# Tuning a minibinder against a Cytophagales acetyltransferase

Target, an acetyltransferase from Cytophagales: MQNPVIILGAQELGVLALDAFQSNDVVVYCFLDDQVALQQKEVNEITVMGNTEDEKILKLLGKKCDVFVAAEDMAARKSLVKMLKEEYQVVPVNAIHKFSYVSEHAWLGHGNFIQAGAIVNANAKIGENCLIGSRAVVDAHAELGDNVQLGPGAMINPGVTVGEGAFIGTGAIVVSGVKIGKNARVGAGAVVIADVPAKQTVFGNPAKAV

Starting binder: MLTLEERKLLKRARQAYRNIQYFVAFAFDIEGDDEFSKEARELFKKQAERWAKRFVSLIDEFEEELKK

Predicted structure:
């Protein structure tokens, strides 16, 4: 029997993570969320029992509960992961929806969210704390650094590399072998046919710098 | 044949029942008598009680829905 999970974040991403855990019959113990208005309320029948630093609840980590970080904002997600590692000596578990496909030959780090309909193909490599949107594809031999976010329906073709912290928008297509730099941003629906430098934002078909 | 609303209530009731079972099992899996073990068992017991109340409430809602 798998440990129950504490979800940090009770907004939209937290609700999606709850669905993913429940799809695999993993029990969610509670949400924790810093929004005072949500505390002691229920989100889809799960109580928001305190803020994300609630020691009474977090003392269960590493022994009786696992944790997942459902923060869409990258800075917030990094901060929570750091706190978990430094103060509780734990890393987040993966949240993988039952209706996703993750190849046995793929490599996954910790704390990733693989949403319904997403595909992670053979020999793909995904780092830590990535958000893989519904129906997104990480194709064969593609590599994602840590904290990458793929919007729903994003297509990462074979052999693509996506640098740490990059954002790939809804329905964007990255052509085979392209390299996406660290913290680059690809706009929704873009078709990326050439490498994107670090921190650059591109849009359109073909994608161009903005 | 159950309506959509009756099926939703049944699904929620089944989940509440599974949660009761899980939190009871989690509490019994804690064997120590130290302060942490006592507190963890109490926390899981409270969760089991919460889900038990939810389960009963869902049966009441289902019965009311059947009257419609």
């Amino acid at each position: 029997m798998q440990n129950p999970v504490i979800i940090l974040g009770a907004q939209e991403l937290g609700v999606l993570a709850l669905d993913a855990f429940q799809s695999n019959d993993v029990v969610v113990y509670c949400f924790l969320d810093d929004q005072v208005a949500l505390q002691q309320k229920e989100v889809n029948e799960i109580t928001v029992m305190g803020n994300t630093e609630d020691e009474k609840i977090l003392k269960l980590l590493g022994k009786k509960c696992d944790v997942f970080v459902a923060a869409e904002d990258m800075a917030a997600r990094k901060s929570l992961v750091k706190m978990l590692k430094e103060e509780y000596q734990v890393v987040p578990v993966n949240a993988i929806h039952k209706f996703s496909y993750v190849s046995e030959h793929a490599w996954l780090g910790h704390g990733n969210f693989i949403q319904a309909g997403a595909i992670v193909n053979a020999n793909a490599k995904i780092g830590e704390n990535c958000l893989i949107g519904s129906r997104a594809v990480v194709d064969a031999h593609a590599e994602l650094g840590d904290n990458v976010q793929l919007g729903p329906g994003a297509m990462i073709n074979p052999g693509v590399t996506v640098g740490e912290g990059a954002f790939i928008g809804t329905g964007a297509i990255v052509v085979s072998g392209v390299k996406i730099g660290k913290n680059a941003r690809v706009g929704a629906g873009a078709v990326v046919i050439a490498d994107v430098p670090a921190k650059q934002t591109v849009f359109g078909n073909p994608a161009k710098a903005v | 044949m159950l309506t959509l609303e009756e099926r939703k209530l049944l699904k929620r009731a089944r989940q509440a029942y599974r949660n009761i079972q899980y939190f009871v099992a989690f509490a019994f899996d804690i064997e120590g008598d130290d302060e942490f073990s006592k507190e963890a068992r109490e926390l899981f017991k409270k969760q089991a009680e919460r889900w038990a109340k939810r389960f009963v409430s869902l049966i009441d809602e289902f019965e009311e829905e059947l009257k419609k």

All structures and binding effects here were computed, and none was tested experimentally.

## Q47I + W51F

The starting binder served as the first template. Its Q47 lay against target Y29 and hydrogen-bonded to that residue's backbone, while its W51 rested on target E45 and I46, both from helix 2.

Predicted affinity after Q47I + W51F fell far below the template's, and the candidate was dropped. No reliable bound structure emerged. Isoleucine cannot make glutamine's side-chain hydrogen bond, and phenylalanine covers less surface than tryptophan, so either change could have been responsible.

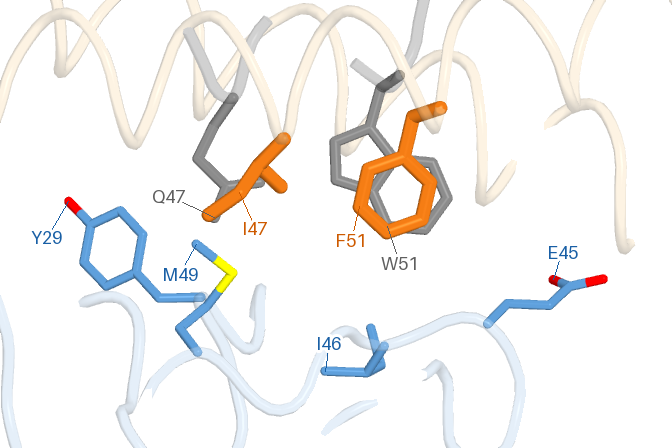
Q47I + W51F near target Y29, E45, I46 and M49, with old side chains gray, new ones orange and target residues blue. In every panel, a dashed line is a polar contact in that particular model; some don't hold up in repeat predictions, and the text doesn't count them.

## E39R + L58R

On helix 2, binder E39 formed a salt bridge with target K59, and binder L58 only grazed target E45.

The pair was expected to weaken binding greatly and was discarded. The model could not place this candidate with confidence. Arginine at 39 would set a positive charge against the target's lysine, a plausible cause, though L58R may have contributed.

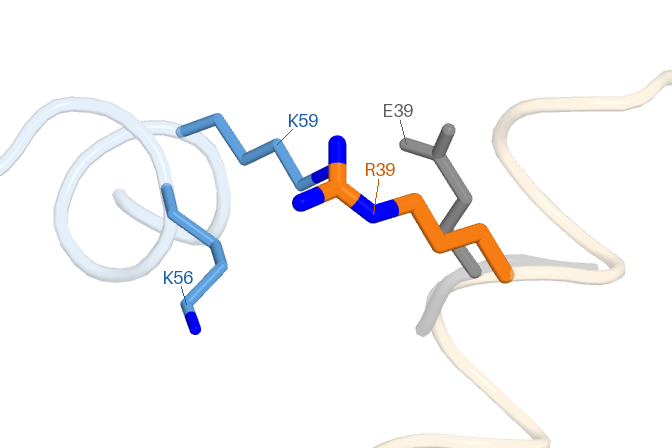
E39R overlaid on the template's pose, beside target K56 and K59.

## F26M

Binder F26, on helix 1, lay against target M1, P4 and V27.

With F26M, the binder was predicted to bind more readily, and this candidate became the template. The methionine kept only target M1, but binder Y22 gained contact with target P4 and a hydrogen bond to the backbone of target Q2. Binder F44 lost target P4, and binder R50 lost its bonds to target E42 and E45. Perhaps the flexible side chain let helix 1 settle better, though these mixed shifts did not clearly explain the gain.

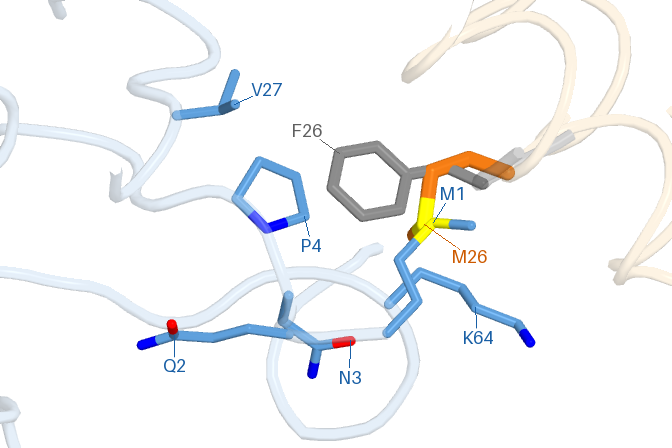
F26M among target M1, Q2, N3, P4, V27 and K64.

## M26I + F44M

Binder M26 touched target M1, while binder F44, on helix 2, packed against target Y29 and K64.

Computed affinity dropped below the template's, so neither change was kept. I26 added target P4 and binder R50 recovered its lost bonds, but M44 no longer reached target K64. A broad ring may fill the space between the target's tyrosine and lysine better, although branched isoleucine at 26 could also have cost something.

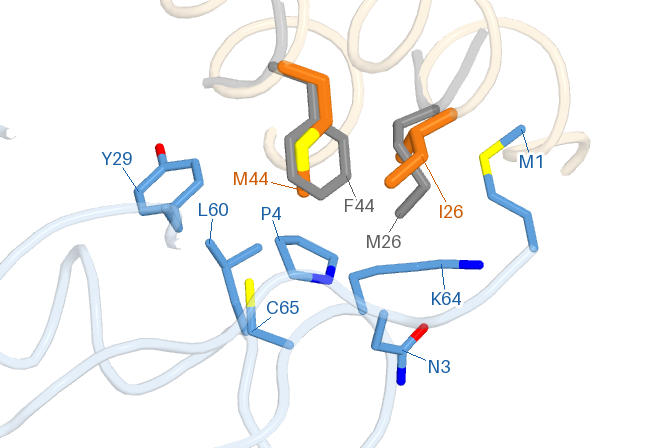
M26I + F44M with target M1, N3, P4, Y29, L60, K64 and C65.

## A40M + Q47Y

Binder A40, on helix 2, just brushed target L60, and binder Q47 held its hydrogen bond to the backbone of target Y29.

These changes were expected to weaken binding sharply, and the template stayed. The candidate had no dependable docked position. Both replacements added bulk and may have crowded the interface, and tyrosine probably could not reproduce glutamine's hydrogen bond.

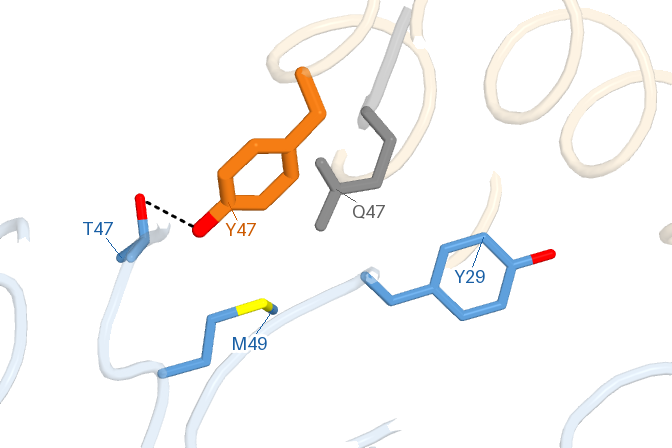
Q47Y near target Y29, T47 and M49.

## R54Y

Binder R54, on helix 2, formed a salt bridge with target E42, leaned on target E45 and hydrogen-bonded to the latter's backbone.

Carrying R54Y, the binder was predicted to bind about as before, and the template was retained. Tyrosine gave up the salt bridge but still packed against and hydrogen-bonded to target E45, which may have compensated.

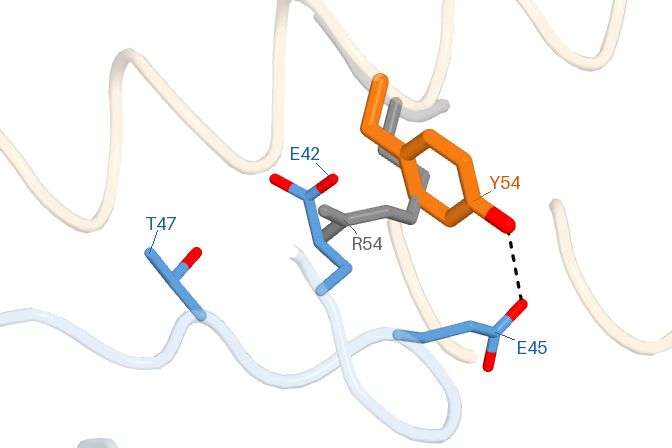
R54Y facing target E42, E45 and T47.

## R54K

Binder R54, with its links to target E42 and E45, next became lysine.

Modeled affinity stood roughly level with the template's, so arginine stayed. Lysine preserved the salt bridge to target E42 but let go of target E45. Together with R54Y, this suggested that engaging either glutamate was enough.

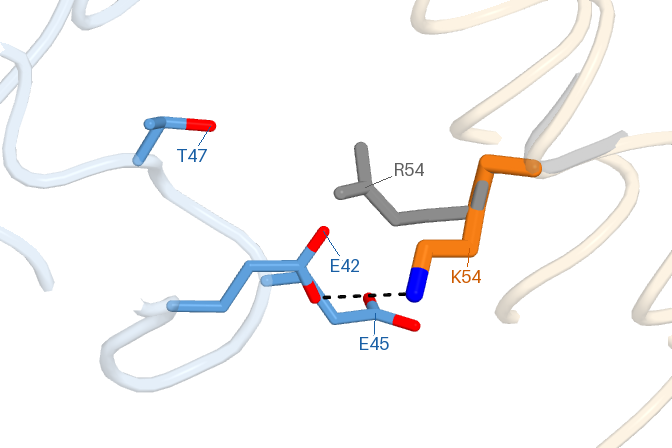
R54K facing target E42, E45 and T47.

## F36Y + F44L

Both phenylalanines belonged to binder helix 2. F36 lay across target L60, K63 and K64, and F44 met target Y29 and K64.

The prediction was for much weaker binding, and the candidate was set aside. Its placement on the target was uncertain. A hydroxyl at 36 might be costly to bury, and leucine at 44 might leave a gap. The latter would fit the earlier candidate with F44M, but neither change was tried alone.

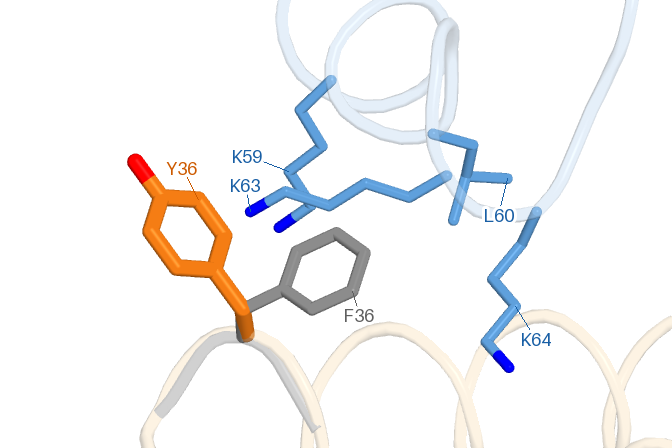
F36Y superimposed on the template's pose, with target K59, L60, K63 and K64.

## Q47Y + L58A

Binder Q47 was hydrogen-bonded to the backbone of target Y29, whereas binder L58 scarcely reached target E45.

With this pair, the binder was predicted to bind far less readily, and the template stood. No trustworthy complex emerged. Every candidate that replaced Q47 had fared this way, pointing to its hydrogen bond, although each also carried another change.

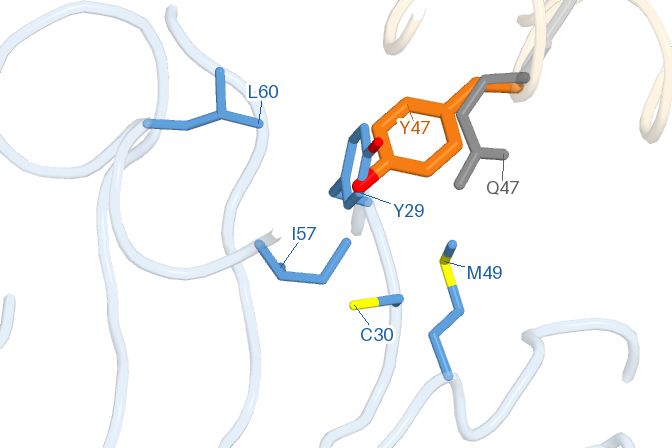
Q47Y laid onto the template's pose, near target Y29, C30, M49, I57 and L60.

## L43M

Binder L43, on helix 2, rested on L60 in a target helix.

Predicted affinity rose above the template's, and L43M joined F26M in the new template. Methionine kept target L60 and also reached target I57. Its longer, unbranched side chain probably covered this hydrophobic patch more fully.

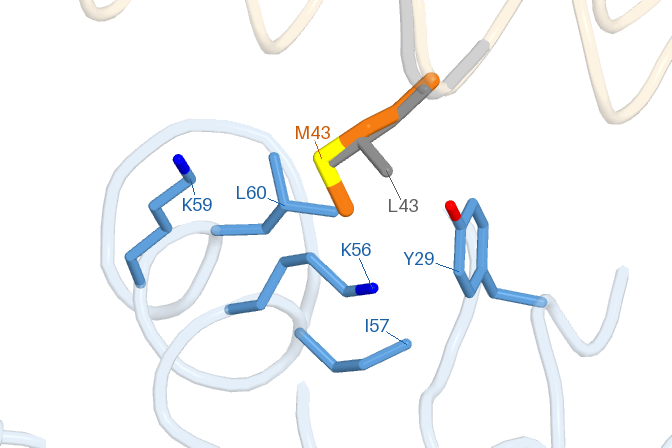
L43M among target Y29, K56, I57, K59 and L60.

## D29V

Binder D29, on helix 1, made only glancing contact with target K64.

D29V was expected to leave binding essentially unchanged and was not adopted. Valine found no lasting partner on the target, and binder F36 lost a contact with target K59. The aspartate had apparently contributed little, despite the nearby positive charge.

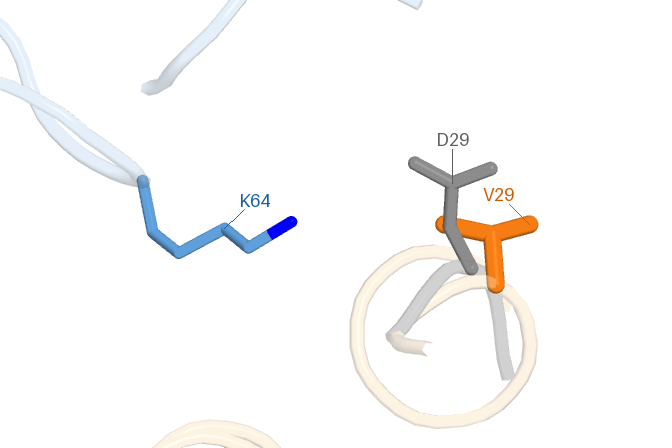
D29V beside target K64.

## F23Y + A25E

On helix 1, binder F23 sat against target V27 and Y29, and binder A25 touched target M1.

The altered binder was predicted to bind much as before, so the template remained. Both new residues kept their predecessors' partners. The added hydroxyl and carboxylate seemed to be accommodated without forming useful new bonds.

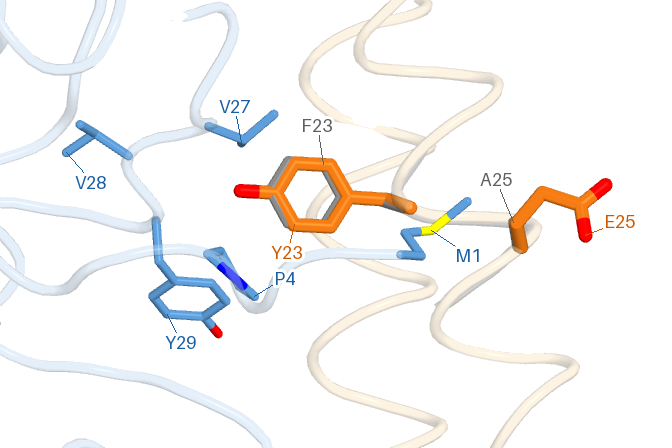
F23Y + A25E with target M1, P4, V27, V28 and Y29.

## M26D + R54V

Binder M26 now contacted target M1 and P4, while binder R54 formed a salt bridge with target E42 and lay along target E45.

Computed affinity sank far below the template's, and the pair was rejected. D26 hardly reached target M1 or P4, and V54 only skimmed target E45. Binder A25 and F36 also lost contacts, though binder F23, F44 and R50 gained some. Aspartate probably suited the nonpolar patch poorly, and valine, unlike tyrosine or lysine, engaged neither glutamate properly. Either change, or both, could explain the loss.

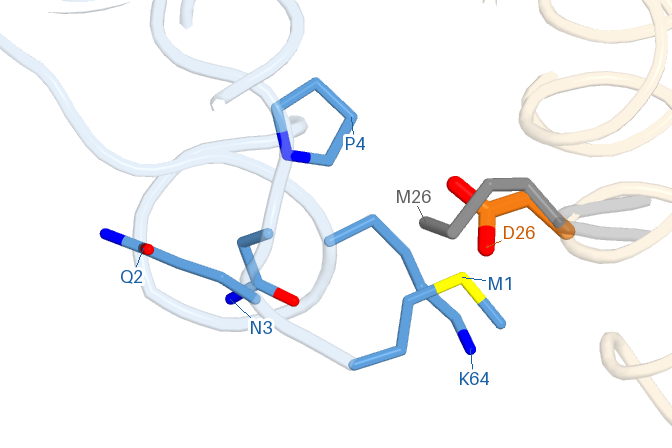
M26D near target M1, Q2, N3, P4 and K64.

## L58V

Binder L58 sat at the fringe of the interface, only just meeting target E45.

The models suggested that L58V left binding about the same, and it was not carried forward. Valine's contact was equally faint, while binder F23 picked up target P4. This position probably offered little to binding.

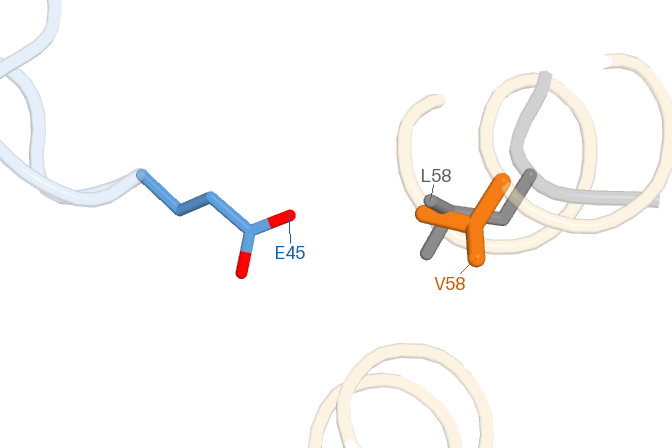
L58V beside target E45.

## Q15R + Y22Q

On helix 1, binder Q15 had no consistent partner on the target. Binder Y22 packed against target M1, P4 and V27 and hydrogen-bonded to the backbone of target Q2.

With Q15R + Y22Q, the binder was predicted to bind more readily, and both changes entered the template. Binder R15 reached target Q22, while the glutamine at binder position 22 kept all the tyrosine's contacts. Binder R18 gained a salt bridge to target D25, and binder N19 met target V27. Binder A25 and M26 lost target M1, and binder F36 lost target K64. Helix 1 seemed to engage a longer stretch of the target, but neither change could be credited alone.

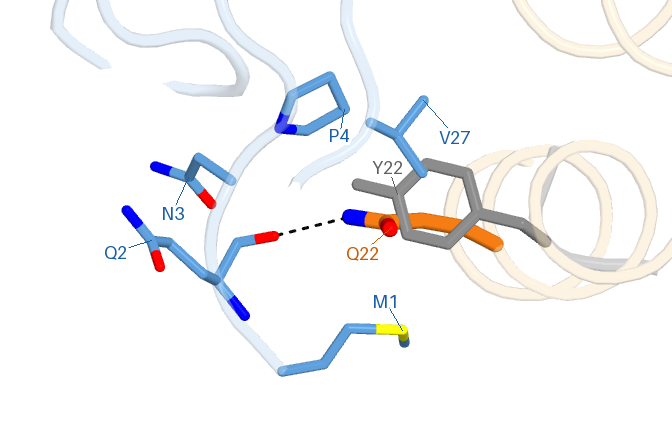
Y22Q among target M1, Q2, N3, P4 and V27.

## What the target wants

The best design combined Q15R + Y22Q + F26M + L43M. It had a confidently modeled interface and was predicted to bind far better than the starting binder.

Final binder: MLTLEERKLLKRARRAYRNIQQFVAMAFDIEGDDEFSKEAREMFKKQAERWAKRFVSLIDEFEEELKK

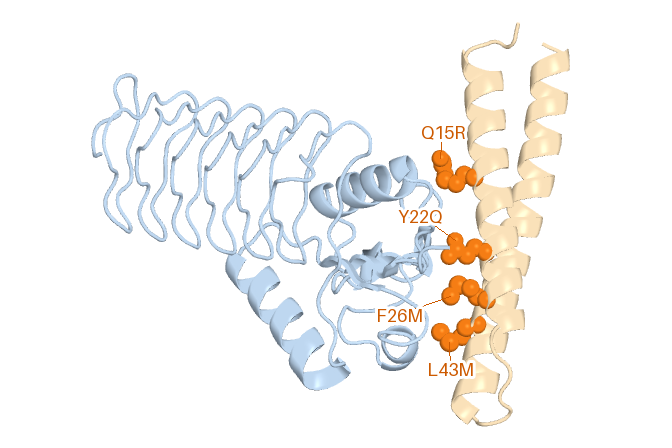
The final complex, with the target pale blue, the binder pale orange and side chains that differ from the start as orange spheres.

On binder helix 2, the predictions favored methionine at 43 for target I57 and L60. They also favored keeping glutamine at 47 for the backbone of target Y29, phenylalanines at 36 and 44 around target L60, an acid at 39 opposite target K59, and tryptophan at 51 over target E45 and I46, though these were only changed in pairs. Binder R12, R50 and R54 met the target's acidic E42 and E45 patch, and position 54 also accepted lysine or tyrosine.

On helix 1, the predictions favored methionine at 26 near target P4, an aromatic ring at 23 against target V27 and Y29, and arginine at 15 together with glutamine at 22, with binder R18 pairing with target D25. Modest changes at binder positions 29 and 58 mattered little.

The computed losses argued against replacing binder Q47, removing the ring at 44, reversing the charge at 39, or pairing aspartate at 26 with valine at 54.